Scientist: The target is DNA polymerase-3 subunit epsilon from Hydrogenobacter.

Target sequence: MILLDRCIRYVYERVYGERFYRCNWDVDLNLTVSDTTFVVCDTETTGLDIKKDEPIAIGALKIRALHLDLSEKFYRLLKPKKLPDRSSIEIHGITPSDLTSVYTQEDVGKDLLNFAKGSVLVGYFFHFDLEMIRKLLKDLCPSIFLPYFIDVLDLYPGEKPSDMESMLSALGIPLSARHSALEDAYMTALIFLKLIKPYEKKKLKAVPLRVL

Starting minibinder: MRRKREKKREYLRKLREIKRRIREFRKGEFTLDELIEEILERGSELLEVIRQMRESGLEDDPELQEEKFEVGEELHKLLPKLDEMRRERERRRR

The predicted pose of the binder on its target:
């Protein structure tokens, strides 16, 4: 499947030219995993509907040489175009008043690109977070954000656990009590580091890498 | 001058046809394999028109550029469905 994804990405590179590179960057797929920079991302949203819901927080952490670099943290609360529905507020603990003093979506999008440039993105159920990140980038590069990424679910051997907590337990990783986007990014990073270890000396092209 | 104008009309027609085909495909029902084939065929056709525009000195023509971007945007509308269908096939095979 990575061959199809690379072909599609190439089409967009040729169609958009310099516009493509405003939001996208090249990754050398012949790099070993241990030589690759990874950025683990997680989002908090107004709800679970990709069409109608919006990101309200994003957390990201950087992994270099397969070590989590805690000196480089990315966390932003951002003002949604639409206020969170009641159920989302009750889950996250983030209220409309908390959202009035934070960054715009466009500013967060630009900051995230600067943080992640040159990396392979990583996430848990990442297609959801990827669509939320595309909303942040809408005004900068509409419809053409096509990063290389790994979903930790695609690394998990055998039958996938039903949720992140179950996966953490199966891997012997202590659960954090807090549920911010940055805390979930940290948990995803620990999952990733454990699951990616067998690929340490392999090239990126041997990993279940995706663009879509 | 006359030759370039004829080439521009040809490329606009090709781009509009690619765009029309993508739109018609989206309205129907299709398998994952048919979706993959559609994306690859329309993508290949688009790349060929881009190459021809470059060879004819028309790559920077504003009208052709706008049409090219519209084709890319229509092709992009297929990508979320591609991701959805690939994940569904993988789930069923496991």
């Amino acid at each position: 499947m990575i061959l199809l994804d690379r072909c599609i990405r190439y089409v967009y590179e040729r169609v958009y030219g310099e516009r493509f590179y405003r939001c996208n960057w090249d990754v050398d797929l012949n790099l070993t995993v241990s030589d690759t920079t990874f950025v683990v991302c997680d989002t908090e949203t107004t709800g679970l509907d990709i069409k109608k819901d919006e990101p309200i927080a994003i957390g990201a952490l950087k992994i270099r040489a397969l070590h989590l670099d805690l000196s480089e943290k990315f966390y932003r609360l951002l003002k949604p175009k639409k206020l969170p529905d009641r159920s989302s507020i009750e889950i996250h603990g983030i209220t409309p008043s908390d959202l009035t003093s934070v960054y715009t979506q466009e500013d967060v999008g630009k900051d995230l690109l600067n943080f992640a440039k040159g990396s392979v993105l990583v996430g848990y159920f990442f297609h959801f977070d990827l669509e939320m990140i595309r909303k942040l980038l809408k005004d900068l590069c509409p419809s053409i954000f096509l990063p290389y990424f790994i979903d930790v679910l695609d690394l998990y051997p055998g039958e996938k656990p039903s949720d992140m907590e179950s996966m953490l337990s199966a891997l012997g990783i202590p659960l954090s009590a807090r549920h911010s986007a940055l805390e979930d990014a940290y948990m995803t990073a620990l999952i990733f580091l454990k699951l990616i270890k067998p690929y340490e000396k392999k090239k990126l092209k041997a990993v279940p890498l995706r663009v879509l | 001058m006359r030759r370039k104008r004829e080439k521009k009309r040809e490329y606009l027609r090709k781009l509009r046809e690619i765009k029309r085909r993508i739109r018609e495909f989206r309205k129907g029902e299709f398998t994952l394999d048919e979706l993959i084939e559609e994306i690859l065929e329309r993508g290949s056709e688009l790349l060929e028109v881009i190459r021809q525009m470059r060879e004819s000195g028309l790559e920077d023509d504003p009208e052709l550029q706008e049409e090219k971007f519209e084709v890319g945007e229509e092709l992009h509308k297929l990508l979320p469905k591609l991701d959805e269908m690939r994940r569904e096939r993988e789930r069923r095979r496991r």

Colleague: Every structure and outcome here is a computed prediction, not a measurement.

Scientist: On the binder's third helix, Glu73 grazes the target's Tyr16, Arg86 forms a salt bridge with its Asp5, and Arg87 rests on its His127. What's the binding outcome of E73Y, R86A and R87I together?

Colleague: A large predicted reduction, with no reliable pose. Alanine cannot pair with Asp5, which may matter, but the blame can't be divided among the substitutions.

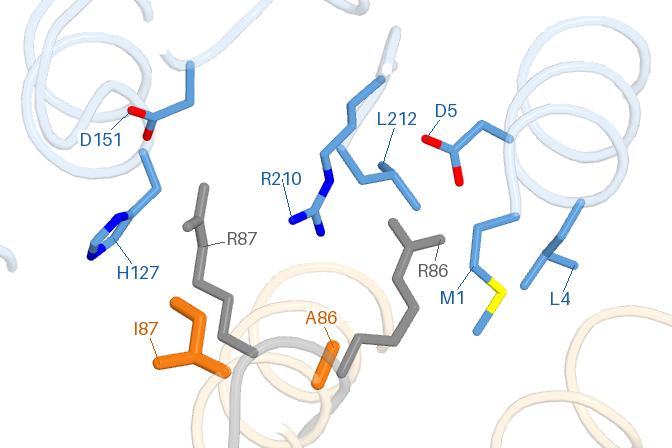
R86A and R87I overlaid on the earlier pose near Asp5, His127 and Arg210, with old side chains gray, new ones orange and target residues blue. In every panel, a dashed line is a polar contact in that particular model; a bond that most other predictions lack is treated as absent in the text.

Scientist: Binder Lys68 hydrogen-bonds to the backbone of target Val15, Phe69 lies against Val15, Tyr16 and Arg19, and Leu82 against Leu4 and Leu212. Would K68R, F69E and L82E tighten or loosen the grip?

Colleague: Loosen it greatly, in the prediction, leaving the placement uncertain. Putting carboxylates against largely nonpolar surfaces is a plausible cause.

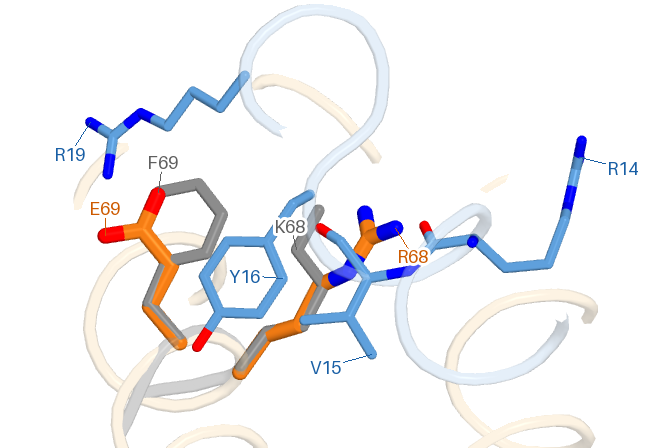
K68R and F69E overlaid on the earlier pose near target Val15, Tyr16 and Arg19.

Scientist: Binder Arg87 sits on target His127, close to the like charge of Arg210. Choose one label for R87K alone: beneficial, detrimental or neutral.

Colleague: Predicted to be severely detrimental, with no dependable pose. The charge is unchanged, so arginine's reach or flat guanidinium group may matter, though the contacts don't explain so large a drop.

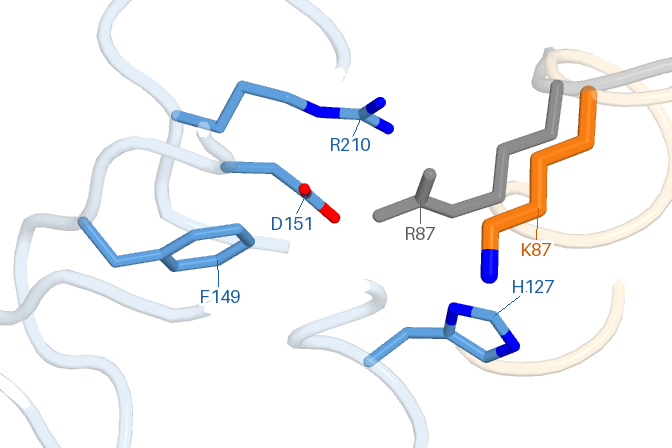
R87K overlaid on the earlier pose near target His127, Asp151 and Arg210.

Scientist: Ile39, on the binder's second helix, packs against target Ile8. Suppose someone swaps in I39L. Is that an upgrade?

Colleague: No, more of a wash, as modelled. Leucine only brushes Ile8, so a snug fit here seems dispensable. The starting design remains the running best.

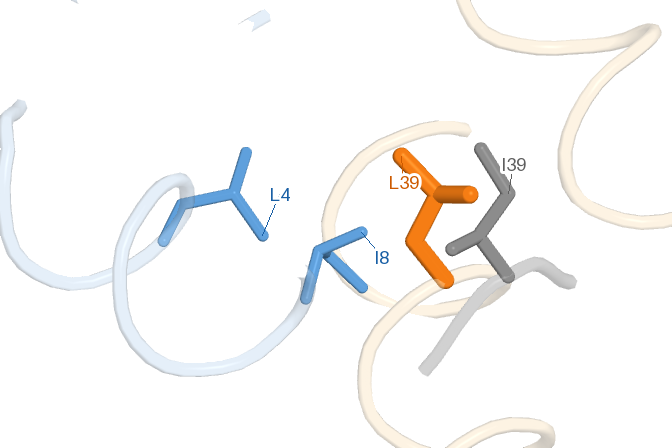
I39L beside target Leu4 and Ile8.

Scientist: Binder Ile50, Lys68 and Phe69 all touch target Val15, and the Gly72 backbone hydrogen-bonds to Tyr12. What's the outcome of I50V, K68Q, F69Y and G72L?

Colleague: A large predicted reduction, and the mutant has no trustworthy pose. Leucine may crowd the close approach that glycine allows, or Lys68 may be missed.

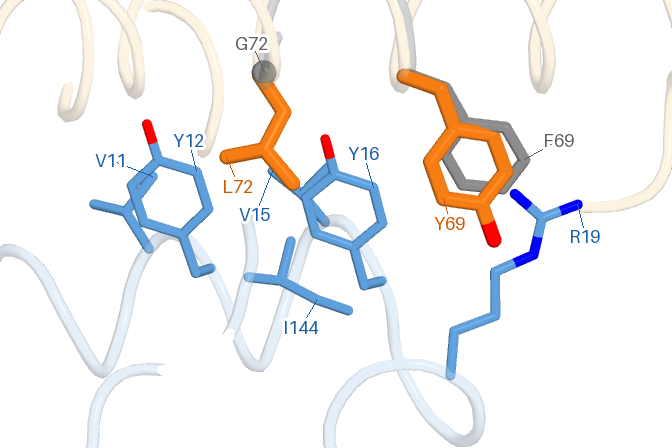
G72L and F69Y overlaid on the earlier pose near target Tyr12, Val15 and Tyr16.

Scientist: Binder Leu79, on the third helix, nestles among target Ile8, Tyr12 and Leu212. Would L79F tighten or loosen the grip?

Colleague: Tighten it, by prediction, making this the running best. Phenylalanine keeps those partners and reaches Ile144, probably filling the hydrophobic patch more fully. Elsewhere, binder Arg87 gains a salt bridge with target Asp154, while His76 stops packing against Tyr12.

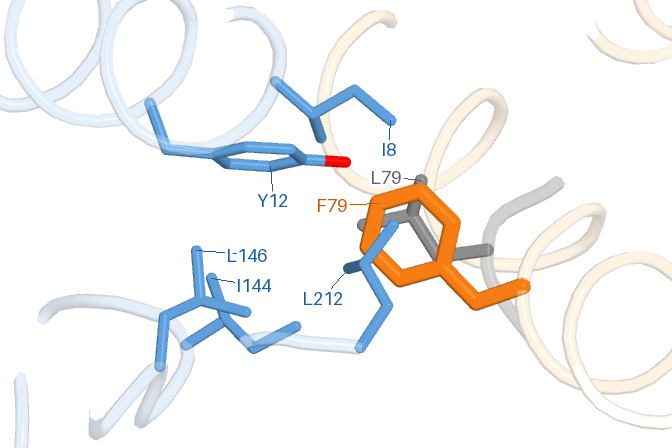
L79F among target Ile8, Tyr12, Ile144 and Leu212.

Scientist: Binder Leu47 touches target Tyr10, Val11 and Arg14, Lys68 holds Val15, and Phe79 occupies that patch. Which label fits L47F, K68N and F79L?

Colleague: Strongly detrimental, as computed, with no clear placement. The mutant undoes the gain at 79, and asparagine may be too short to reach the Val15 backbone. The new ring's effect at 47 can't be separated out.

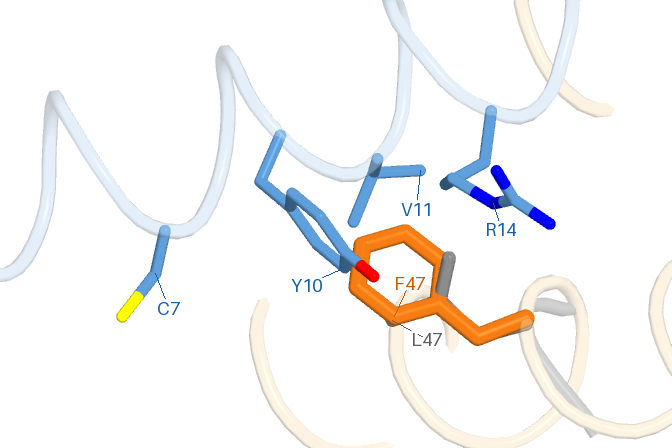
L47F overlaid on the earlier pose near target Tyr10, Val11 and Arg14.

Scientist: Binder Ile50 contacts target Arg14 and Val15, and His76 touches Tyr12 and Ile144. Would I50M and H76E be an upgrade, combined with K68I and F79L at the Val15 and Ile144 contacts?

Colleague: No, a steep predicted downgrade, without a convincing pose. Isoleucine's side chain cannot supply lysine's hydrogen bond, and the ring at 79 is gone. Either could contribute.

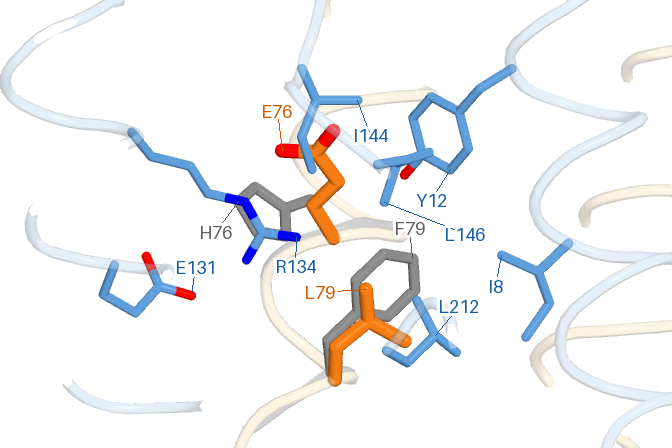
F79L and H76E overlaid on the earlier pose near target Tyr12, Glu131 and Ile144.

Scientist: Beyond Phe79 and its hydrophobic patch, binder Asp83 skims target His127, Arg210 and Leu212, while Arg86 touches Met1 and pairs with Asp5. What comes of F79S, D83N and R86K?

Colleague: A large reduction in predicted binding, with no settled pose. Small, polar serine would leave the patch uncovered, which is my main suspect.

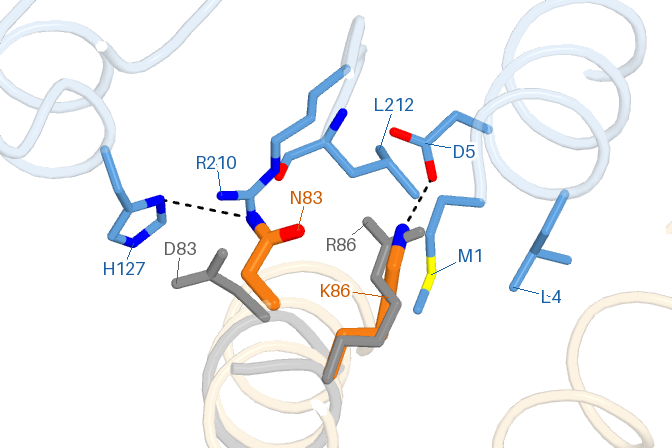
R86K and D83N near target Asp5, His127 and Arg210.

Scientist: Binder Glu59, in a loop, has no lasting target contact. The Gly72 backbone bonds to target Tyr12, and Glu73 hydrogen-bonds to Tyr16. Would E59P, G72A and E73D tighten or loosen the grip?

Colleague: Tighten it, the prediction says, and all three enter the running best. Ala72 keeps the backbone bond and adds packing against Tyr12, Asp73 only grazes Tyr16, and Pro59 stays clear of the target. Alanine may add contact while steadying the helix, and proline may stiffen the loop, but neither is isolated.

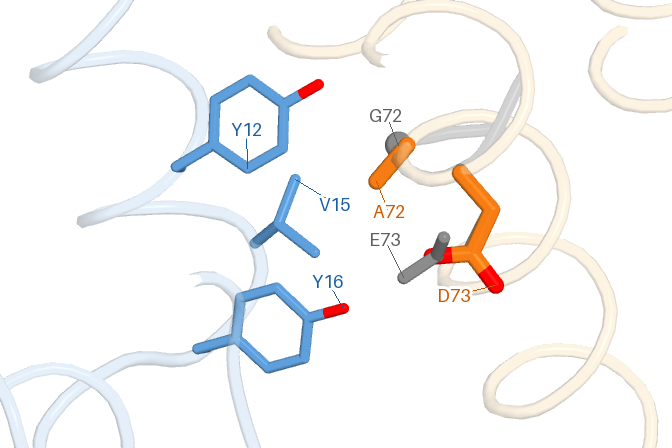
G72A and E73D beside target Tyr12, Val15 and Tyr16.

Scientist: Arg94, at the binder's tip, just brushes target Gly158. Is R94Q beneficial, detrimental or neutral?

Colleague: Neutral, as predicted, so it isn't kept. Glutamine makes only glancing contact with Tyr156, Gly158, Glu159 and Lys160. This end probably contributes little.

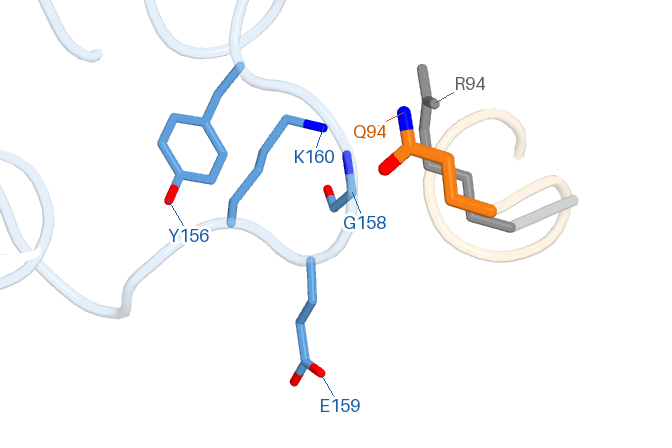
R94Q near target Tyr156, Gly158, Glu159 and Lys160.

Scientist: Binder Ile50 touches target Val15, and Phe69 touches Val15 and Tyr16. His76 hydrogen-bonds to Tyr12, Glu131 and Arg134 and contacts Ile144. Asp83 rests on His127 and pairs with Arg210. Suppose someone swaps in I50V, F69Y, H76P and D83N. An upgrade?

Colleague: Yes, a predicted upgrade, and the new running best. Tyr69 packs against Tyr16 and Arg19, hydrogen-bonding to the latter. Pro76 lies on Tyr12 and Ile144, Asn83 trades the salt bridge for a bond to the Leu212 backbone, and Val50 barely reaches the target. Binder Phe79 leaves Ile8 and Tyr12 but holds Ile144, and Ala72 now meets Tyr16.

The new hydrogen bonds may help, and proline could reshape the helix, though no substitution earns the credit alone. Since I50V and F69Y are tolerated here, their earlier poor showing more likely came from K68Q or G72L.

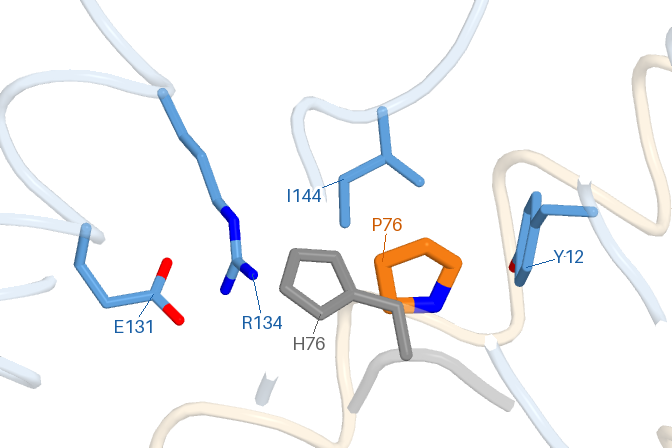
H76P among target Tyr12, Glu131, Arg134 and Ile144.

Scientist: Binder Pro80, on the third helix, rests against the target's own Ile50 and Glu131. What's the binding outcome of P80D?

Colleague: A predicted reduction. Aspartate keeps the Ile50 contact and hydrogen-bonds to His127, but puts a negative charge beside Glu131. That repulsion, or losing proline's shape, seems to outweigh the new bond.

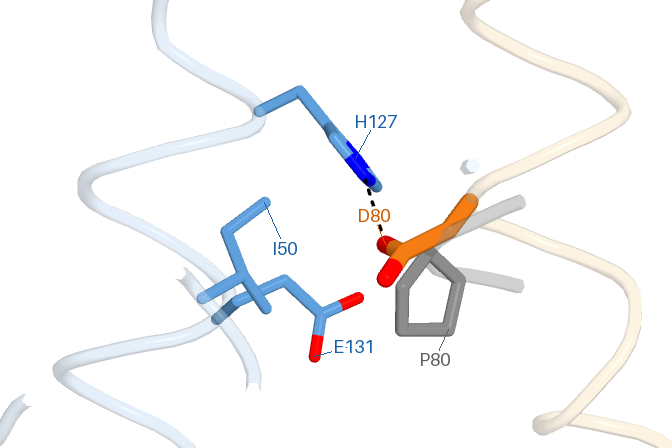
P80D beside target Ile50, His127 and Glu131.

Scientist: Binder Leu47, on the second helix, covers target Tyr10, Val11 and Arg14. Would L47Q tighten or loosen the grip?

Colleague: Neither, likely, going by the prediction, so leucine stays. Glutamine loses Tyr10 but still packs against Val11 and Arg14, suggesting that a polar side chain of similar size will do.

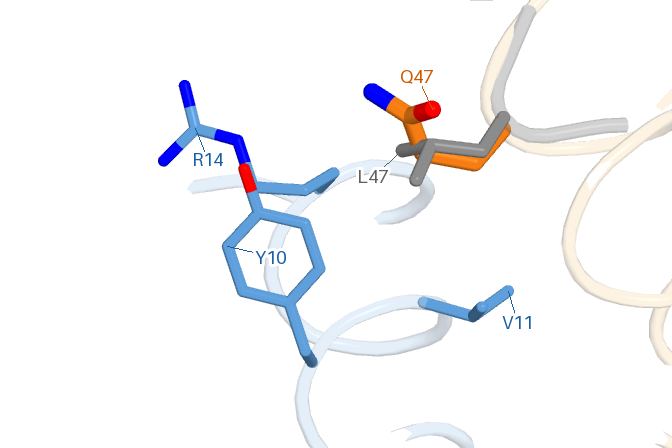
L47Q beside target Tyr10, Val11 and Arg14.

Scientist: Binder Arg26 lies near the like-charged target Lys51, and Leu75 grazes Ile8 and Tyr12. Phe79 contacts Ile144 and Leu212, and Leu82 contacts Leu4 and Leu212. Choose a label for R26Q, L75F, F79L and L82F.

Colleague: Heavily detrimental, as modelled. Gln26 loses touch with the target, and the rings at 75 and 82 find no new partners. Leu79 keeps Leu212 but loses Ile144. That loss is a likely contributor, since L79F helps on its own.

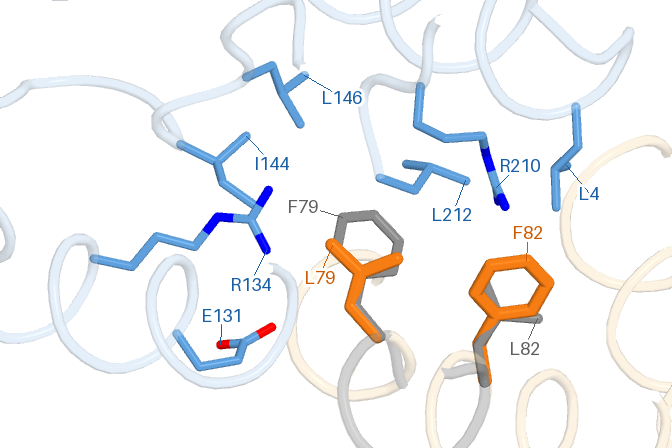
F79L and L82F near target Leu4, Ile144 and Leu212.

Scientist: Binder Leu40 packs against target Leu4 and Cys7, Arg54 bonds to the Arg14 backbone, and Ala72 meets Tyr12 and Tyr16. Would L40I, R54Q and A72M be an upgrade?

Colleague: No, a predicted downgrade. Met72 adds contact with Val11 and Val15, but Ile40 loses Cys7 and Gln54 no longer holds the target. Either those losses outweigh the extra packing, or methionine is too bulky here.

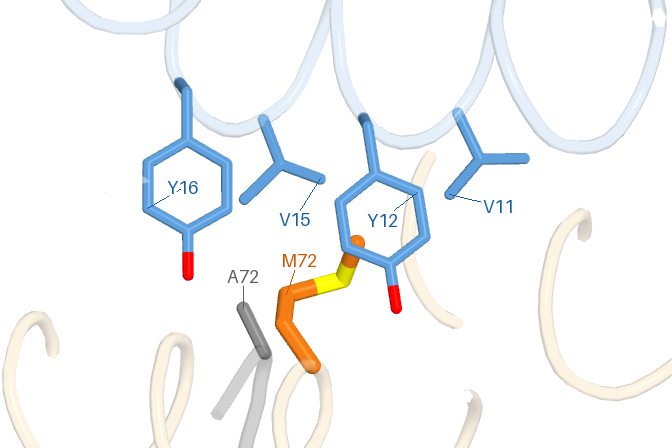
A72M among target Val11, Tyr12, Val15 and Tyr16.

Scientist: Binder Asp73 skims target Tyr16, and Phe79 contacts Ile144 and Leu212. Arg86 pairs with Asp5 near Arg210, and Glu90 sits near the like-charged Asp154. What's the outcome of D73E, F79T, R86E and E90Q?

Colleague: A large predicted reduction, and the pose shifts. Glu73 hydrogen-bonds to Tyr16 and Gln90 leaves Asp154. However, Thr79 loses Ile144, Glu86 touches Met1 instead of pairing with Asp5, and Ala72 loses its bond to Tyr12. Shrinking 79 and reversing the charge at 86 probably remove useful anchors.

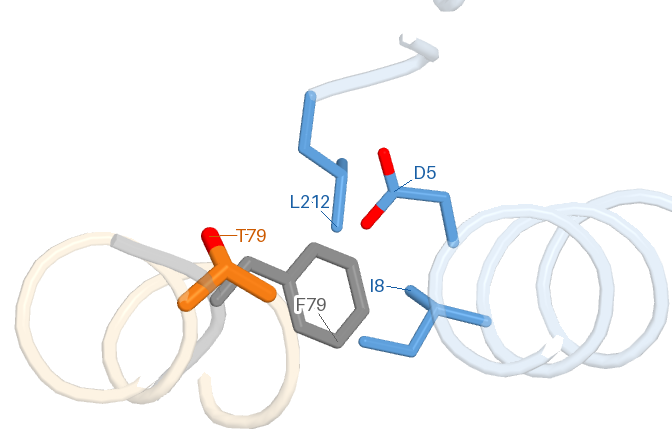
F79T near target Asp5, Ile8 and Leu212, with the old binder overlaid on the new pose.

Scientist: Binder Gly43 barely meets target Val11, Arg54 bonds to the Arg14 backbone, and Leu75 grazes Ile8 and Tyr12. Would G43E, R54Q and L75I tighten or loosen the grip?

Colleague: Loosen it, in the prediction. Glu43 presses against Ile8 and Val11, Gln54 loses its bond, and Ile75 only brushes Tyr12. Binder Leu47 also lets go of Tyr10, and Leu82 of Leu4. A charge against nonpolar residues may be costly, as may R54Q, which appears in two weaker mutants.

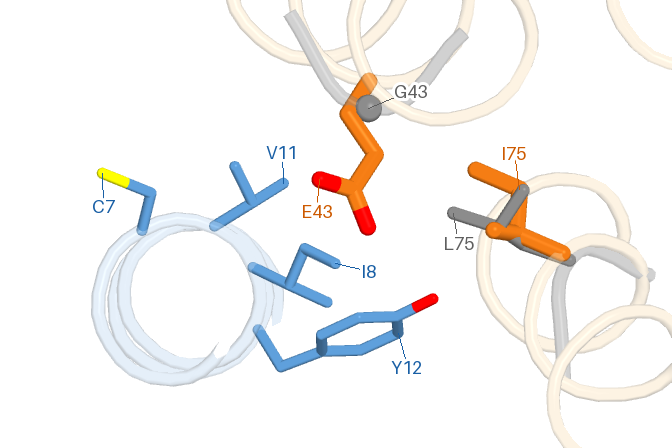
G43E and L75I near target Ile8, Val11 and Tyr12.

Scientist: Which design comes out best overall?

Colleague: The one carrying I50V, E59P, F69Y, G72A, E73D, H76P, L79F and D83N. It is predicted to bind far better than the start, with a confidently modelled interface.

Final sequence: MRRKREKKREYLRKLREIKRRIREFRKGEFTLDELIEEILERGSELLEVVRQMRESGLPDDPELQEEKYEVADELPKLFPKLNEMRRERERRRR

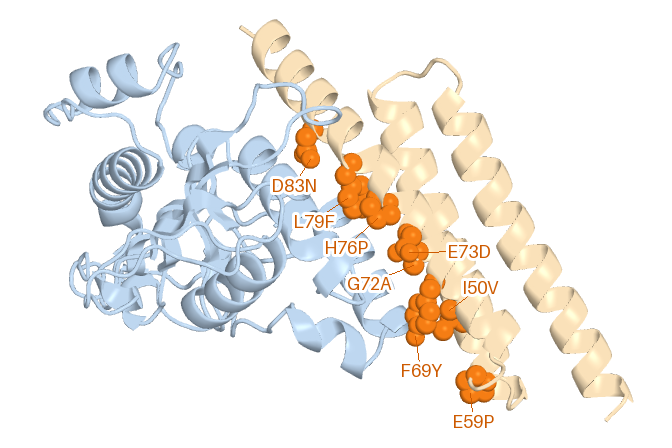
The final complex, with the target pale blue, the binder pale orange and side chains that differ from the start as orange spheres.

Scientist: So what does this target want from a binder?

Colleague: The predictions favor nonpolar cover along the target helix from Leu4 to Tyr16, supplied by binder positions including Ile36, Ile39, Leu40, Leu46 and Leu82. The clearest single gain is phenylalanine at 79, reaching target Ile144 and Leu212. Alanine at 72 and proline at 76 suit Tyr12, though both arrive with other substitutions.

Around that core, the favored design has polar anchors. Binder Arg54, Lys68 and Asn83 bond to the target's backbone, and Tyr69 to its Arg19. Arg86 pairs with target Asp5, and Arg87 with Asp151 and Asp154. Positions 39, 47 and 94 tolerate the single substitutions tried.

The predictions argue against lysine at 87, aspartate at 80 beside target Glu131, and smaller side chains at 79. Bulk at 72 and replacing Arg54, Lys68 or Arg86 also look risky, though that evidence comes only from combined substitutions.